# Side-chain changes in a minibinder against a VOC domain-containing protein

Target, a VOC domain-containing protein: MDKRLLDEDEVMQICFVTDDVVKSAQWFSDLTGKPMPQEGRAAEPEEAKAIYNGQSAEVGCRIMMFKFGNIDVEFLQPGPEKSAWRDLLEEKGPGCHHIAFRTRNLTKRDAYLESKGHKLLQRGEFDGSHGRYAYYDTVKDLGVMIELLEFDKDKEAQP

Starting minibinder, 90 residues: MNAEDLSDEELIEIFKEGMREMVKTKSPRWVAKLKKYAQGGDLKAFHRFVQYQLGQFPLELQQPIKDALNKMSEEELAALKRDLDEIVRQ

Predicted starting complex, target first:
């Protein structure tokens, strides 16, 4: 049906995975002159409702995010469980984990990526279930994962 | 307090006391997770778990405690794991 992943969807975030999010963020703050961000609030497992490799999973992360207006630069420290974050950190060490696209139709984009052989690795919820994310295992082809982000407010704002 | 003046032993005791307090104050779900890693057989997973818990500590203590934890031998880390198992059993 669709011949492409994106219509008007935008790159919104680049993420670096690390075992020391505070150290990495401080280094980036010192380098760029951007002030240290507040650490993001982690969703409780009950709220996150993460699914990893098709199974319910209790995975978490610590996040510090720098906002540049047009794109966010995220530093992410995963918890100890296997996850899209932990798997890549263990395989390649600290580095770029994903590029994230904001979408108004995650279901449609998921179907497209699946049709191209890119497996959904992990998905979950944030912001009290008003947002959701999905990671696709594109590492073989891209070197990093692709994330799709969907926000309920985007759907409400476009009746 | 000046965290750089603390010995590794003092930093680990501060860490254990913080974990003891969290057992008293955190949700049953958090305590169950501590039990899982302290009572499980995977020392590497335990090490990652305790490193992740540093986010619950005052920022100025996080790096000093992390450095102290990273200096531990496998035997010392296993001993810490047993100490935390004892804490969660209380």
């Amino acid at each position: 049906m669709d011949k492409r992943l994106l219509d008007e969807d935008e790159v919104m975030q680049i993420c670096f995975v690390t075992d020391d999010v505070v150290k990495s963020a401080q280094w980036f703050s010192d380098l760029t002159g951007k002030p240290m961000p507040q650490e993001g609030r982690a969703a409780e497992p009950e709220e996150a409702k993460a699914i990893y490799n098709g199974q319910s999973a209790e995975v978490g992360c610590r996040i510090m995010m720098f906002k540049f207006g047009n794109i966010d630069v995220e530093f992410l420290q995963p918890g100890p469980e296997k996850s899209a974050w932990r798997d890549l950190l263990e395989e390649k060490g600290p580095g770029c984990h994903h590029i994230a696209f904001r979408t108004r139709n995650l279901t449609k984009r998921d179907a497209y990526l699946e049709s191209k052989g890119h497996k959904l690795l992990q998905r979950g919820e944030f912001d009290g279930s008003h947002g959701r994310y999905a990671y696709y295992d594109t590492v073989k082809d891209l070197g990093v994962m692709i994330e799709l982000l969907e926000f309920d407010k985007d759907k409400e704002a476009q009746p | 307090m000046n965290a750089e003046d603390l010995s590794d032993e003092e930093l680990i005791e501060i860490f254990k006391e913080g974990m003891r307090e969290m057992v008293k104050t955190k949700s049953p779900r958090w305590v169950a997770k501590l039990k899982k890693y302290a009572q499980g057989g995977d020392l590497k997973a335990f090490h990652r778990f305790v490193q992740y818990q540093l986010g619950q500590f005052p920022l100025e203590l996080q790096q000093p405690i992390k450095d102290a934890l990273n200096k531990m031998s496998e035997e010392e880390l296993a001993a810490l794991k047993r100490d935390l198992d004892e804490i969660v059993r209380q």

The site centred on the target's strand residues C61, R62 and P78 and the loop carrying G79 and P80. Acidic side chains surrounded it, including D20, E46, E58, E81 and E90. The binder faced this surface with helices 2, 3 and 4. All structures and binding effects here were computed, and only experiments could confirm them.

Each trial changed the reference, meaning the best design up to that point.

## Helix 2 and the target's P80 and glutamates

Trial 1 combined Y37N+Q63E, and the takeaway was that predicted binding deteriorated. The binder's Y37, in helix 2, had rested against target P80, while its Q63, in helix 4, had grazed target D20. The variant could not be placed reliably on the target. Losing a ring beside the proline or adding an acid near the aspartate might have been responsible, but the trial did not separate them.

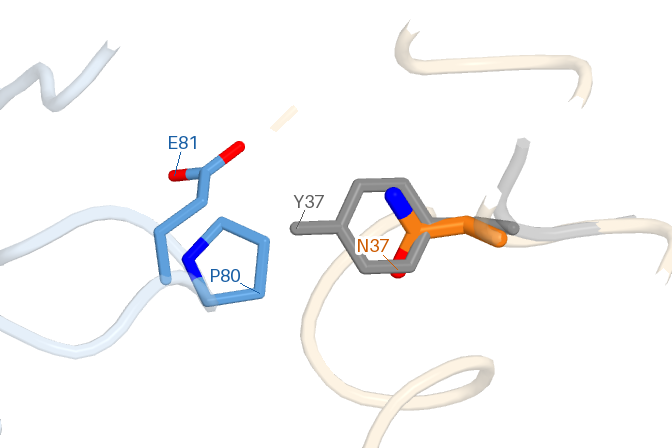
Y37N near target P80 and E81, with the old side chain in gray, the new one in orange and target residues in blue. The close-ups each come from a single predicted structure, whose polar contacts are dashed; the description keeps to bonds found in a majority of the models.

Trial 2 made Y37R alone, and predicted affinity decreased relative to the reference. No dependable binding arrangement emerged. Arginine might seem suited to the nearby target E81, but it probably could not replace tyrosine's packing on P80. Aromatic rings offer a flat face that fits well against proline.

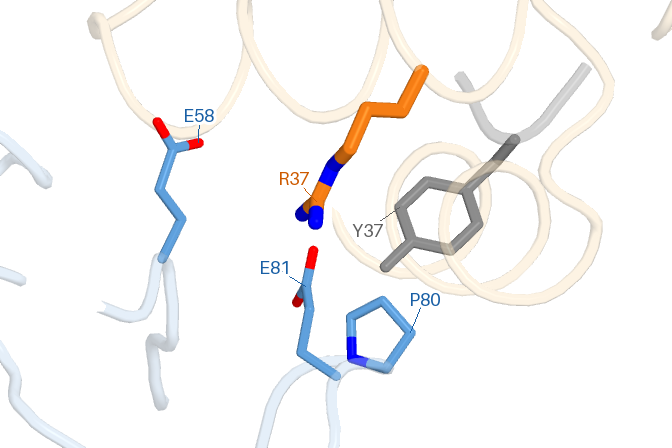
Y37R laid onto the earlier design's pose, with target E58, P80 and E81.

Trial 3 tested R29K in helix 2, which by the model's reckoning bound about as well as the reference. Arginine had packed against target P45 and E58 and formed salt bridges with E46 and E58. Lysine kept only the E58 packing, while the binder's K26 gained a salt bridge to target E44. That new pairing and the retained positive charge may have offset the losses. The reference kept R29.

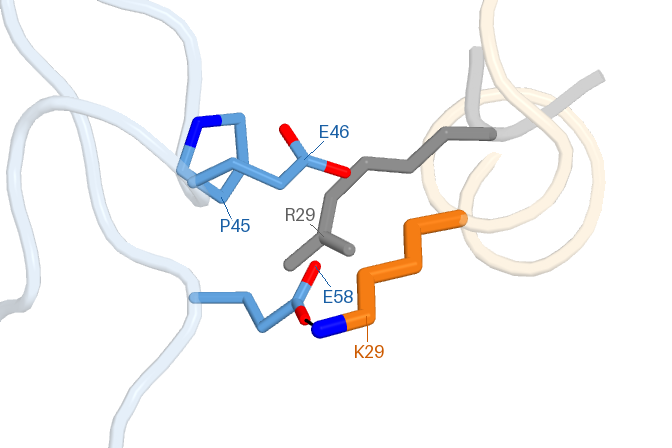
R29K with target P45, E46 and E58.

## Helices 3 and 4 around the target's R62

Trial 4 paired Y52F+Q62D and gave what was probably a better binder, according to the prediction. In helix 3, Y52 had hydrogen-bonded to the backbone of target C61 and packed against C61, R62, P78 and G79. Phenylalanine gave up the hydrogen bond but kept the packing and extended it to target R41 and G60. In helix 4, binder position 62 exchanged a hydrogen bond to target R62 for a salt bridge. Either the broader packing or the charge pair could have helped, and both changes entered the reference.

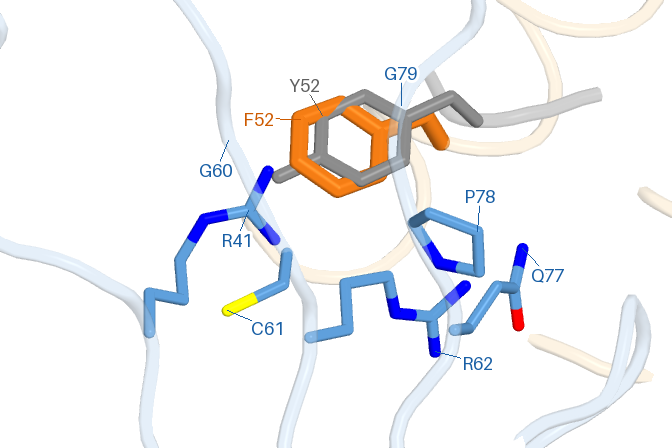
Y52F among target R41, G60, C61, R62, Q77, P78 and G79.

Trial 5 made K66A in helix 4, and modelled binding improved. Lysine had packed against target D20 and formed a salt bridge with it, but also lay close to the positive target R62. Alanine made no lasting contact, and the binder's R48 gained packing on target P80. Relief of repulsion may have outweighed the lost bridge, a reason to check every charge around an apparently favorable pair. K66A was carried forward.

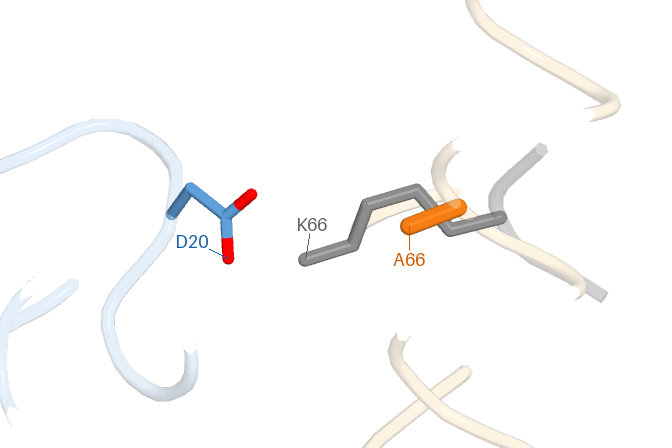
K66A beside target D20.

## The charged and aromatic faces of the interface

Trial 6 joined R29K+K33Q in helix 2, and computed affinity fell below that of the reference. Binder position 29 kept its salt bridge to target E58 but lost contact with E46. Position 33 went from a salt bridge with target E81 to merely brushing E58 and E81. The binder's K36 and Y37 picked up a salt bridge and a hydrogen bond, respectively, to E81, evidently without making up the difference. The earlier neutral result for R29K cast suspicion on K33Q, although that change was never tested alone.

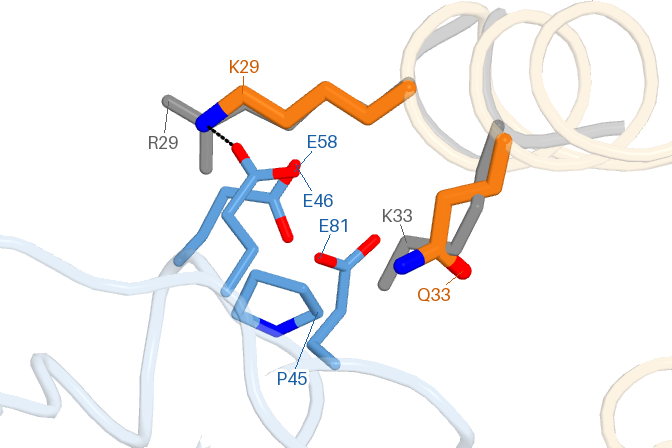
R29K+K33Q with target P45, E46, E58 and E81.

Trial 7 introduced G55E in helix 3, which the model judged a far weaker binder than the reference. Glycine had lightly touched target E39, R41 and R62, whereas the variant had no trustworthy placement. Although the arginines offered complementary charge, there may have been too little room for a side chain, and E39 could have repelled the added acid.

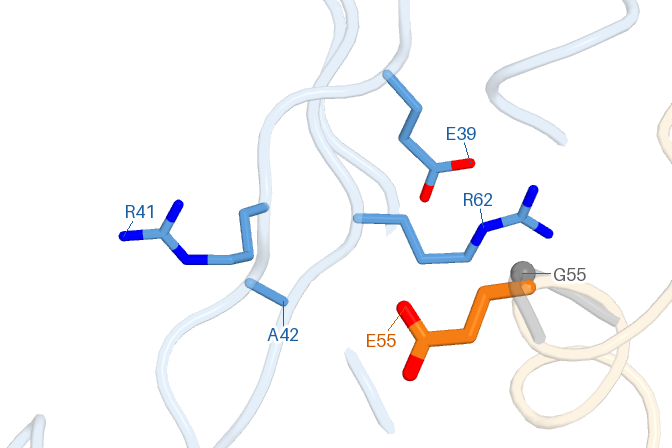
G55E near target E39, R41, A42 and R62.

Trial 8, Y37E, was predicted to be a much worse binder. With the ring that had lain against target P80 gone, the binding arrangement became uncertain. Missing aromatic packing would fit this result and the earlier ones at this position, with repulsion from target E81 a possible extra cost.

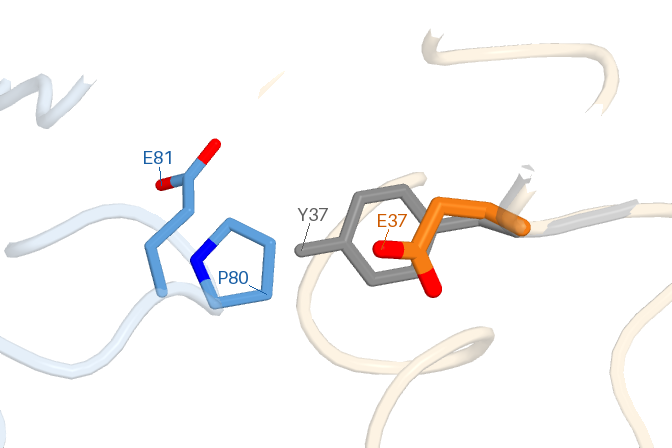
Y37E overlaid on the earlier design's pose, beside target P80 and E81.

Trial 9 combined G55F+L59S, and predicted binding deteriorated sharply. The binder's G55 had sat by target E39, R41 and R62, and its L59, in helix 4, had packed against target V22. The model found no convincing complex. A bulky ring could have crowded position 55, while serine would offer V22 little hydrophobic surface. Neither effect was isolated.

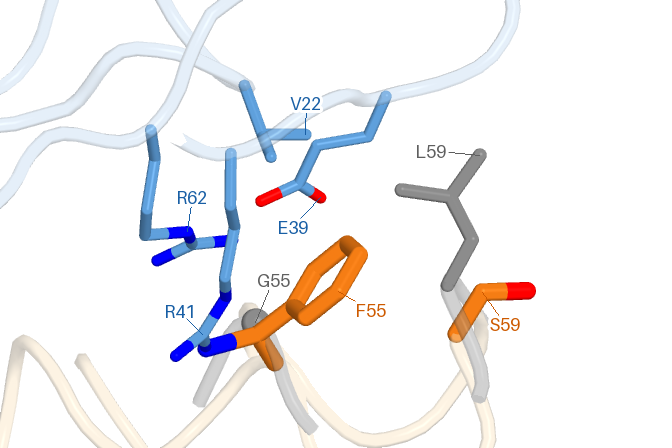
G55F+L59S with target V22, E39, R41 and R62.

Trial 10 brought together Y37V+F49I, and modelled affinity dropped far below that of the reference. Both original rings, from helices 2 and 3, had packed against target P80. The variant could not be positioned with confidence. Branched aliphatic side chains remain hydrophobic but lack a flat face, so shape may have mattered, though the blame could not be divided.

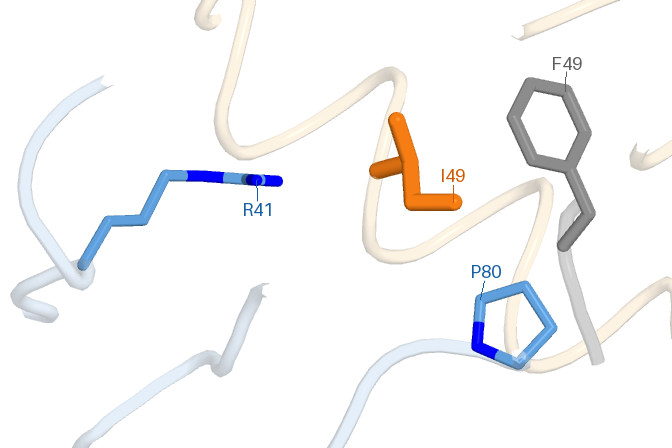
F49I laid onto the earlier design's pose, with target R41 and P80.

Trial 11 tested R29Y, by the model's estimate a much weaker binder than the reference. Arginine had packed against target E46 and E58 and bridged to both, while tyrosine yielded no reliable complex. Since lysine alone had been tolerated here, this acidic patch seemed to favor positive charge.

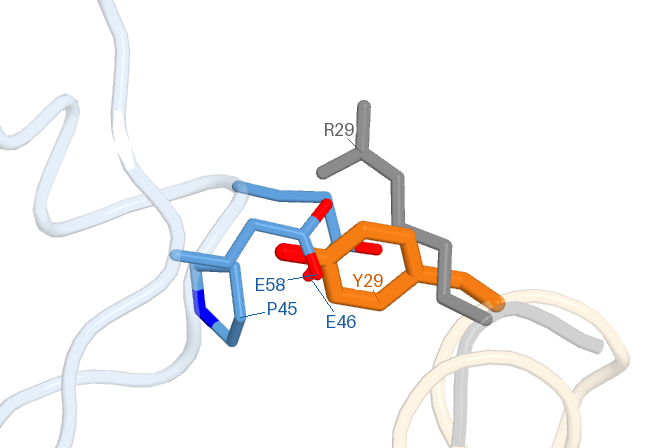
R29Y overlaid on the earlier design's pose, with target P45, E46 and E58.

Trial 12 made Y37V alone and came out as a far worse binder in the prediction. Once tyrosine no longer covered target P80, the placement was again unresolved. This change was therefore enough to explain a large loss in trial 10, leaving the effect of F49I unknown. Polar, charged and aliphatic replacements had all fared worse at position 37, suggesting a need for the ring.

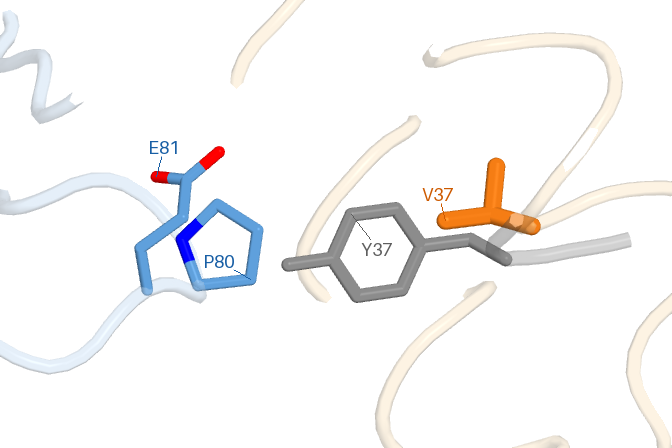
Y37V beside target P80 and E81.

## The edges at the target's D20, K23 and E90

Trial 13 made Q63T in helix 4, and the computed result was improved binding. Threonine, like glutamine, only skimmed target V22 and K23, so its own contacts did not explain the gain. The binder's D67, however, formed a new salt bridge with target K23, perhaps because the shorter neighbor let the helix settle differently. Q63T joined the reference.

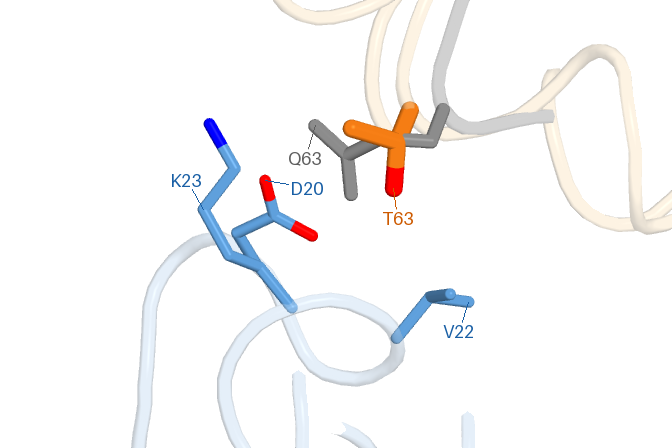
Q63T near target D20, V22 and K23.

Trial 14 combined A45Q+D62Q, and predicted affinity increased relative to the reference. In helix 3, alanine had hardly reached target P80, whereas glutamine hydrogen-bonded to its backbone. The binder's D62 had packed against target V22 and bridged to R62, but lay near the like-charged target D20 and E39. Restoring glutamine removed that repulsion and left a hydrogen bond to R62. The binder's T63 also gained a hydrogen bond to target D20 and packing on K23. A neutral side chain plausibly suited these mixed charges, but neither change could take sole credit. Both were kept.

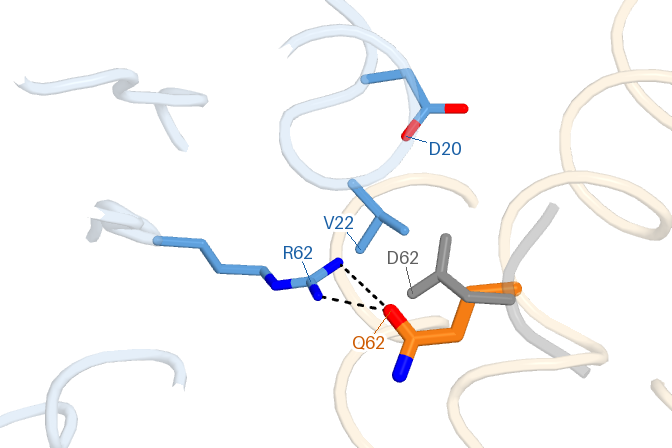
D62Q with target D20, V22 and R62.

Trial 15 tested R48Y in helix 3, which the model rated a stronger binder than the reference. Arginine had packed against target P80, R86 and E90, bridging to E90 while sitting close to the positive R86. Tyrosine preserved the packing and hydrogen-bonded to E90, probably benefiting from the absence of repulsion. The binder's R29 also gained a salt bridge to target E44. R48Y was retained.

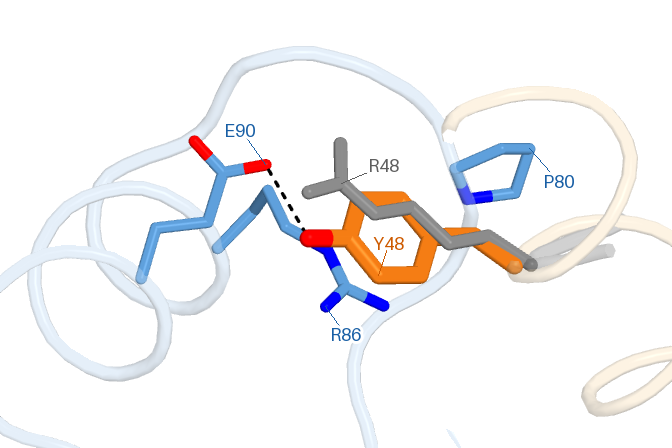
R48Y against target P80, R86 and E90.

## The whole interface

The best design overall came from trial 15 and carried A45Q+R48Y+Y52F+Q63T+K66A, with position 62 back at its original glutamine. It was predicted to bind far better than the starting design, through a confidently modelled interface.

Final sequence: MNAEDLSDEELIEIFKEGMREMVKTKSPRWVAKLKKYAQGGDLKQFHYFVQFQLGQFPLELQTPIADALNKMSEEELAALKRDLDEIVRQ

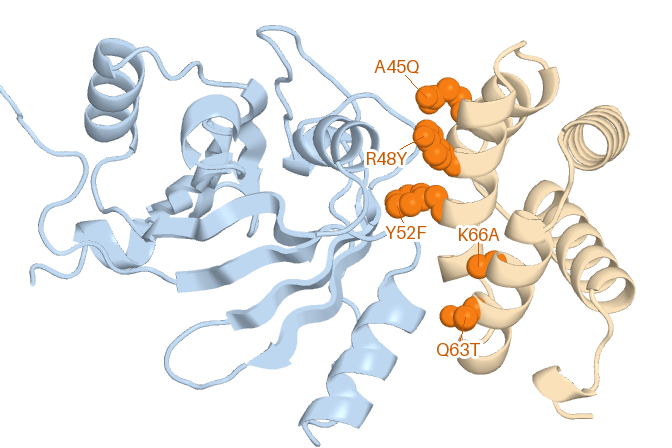
The whole final complex, with the target in pale blue, the binder in pale orange and side chains that differ from the start as orange spheres.

The predictions favored an aromatic center, with binder Y37, Y48 and F49 around target P80, and binder F52 against target G60 to R62, P78 and G79. On helix 2, they favored positive side chains at 29 and 33, facing target E44, E46, E58 and E81. On helix 4, the favored design placed hydrophobic L59 against target V22, neutral hydrogen-bonding Q62 and T63 toward target R62 and D20, and acidic D67 beside target K23.

The predictions argued against removing the ring at binder position 37, losing the charge at 29 or enlarging G55. Where the target mixed positive and negative residues, as it did opposite binder positions 48, 62 and 66, they favored designs with neutral side chains over salt bridges that came with a like-charged neighbor.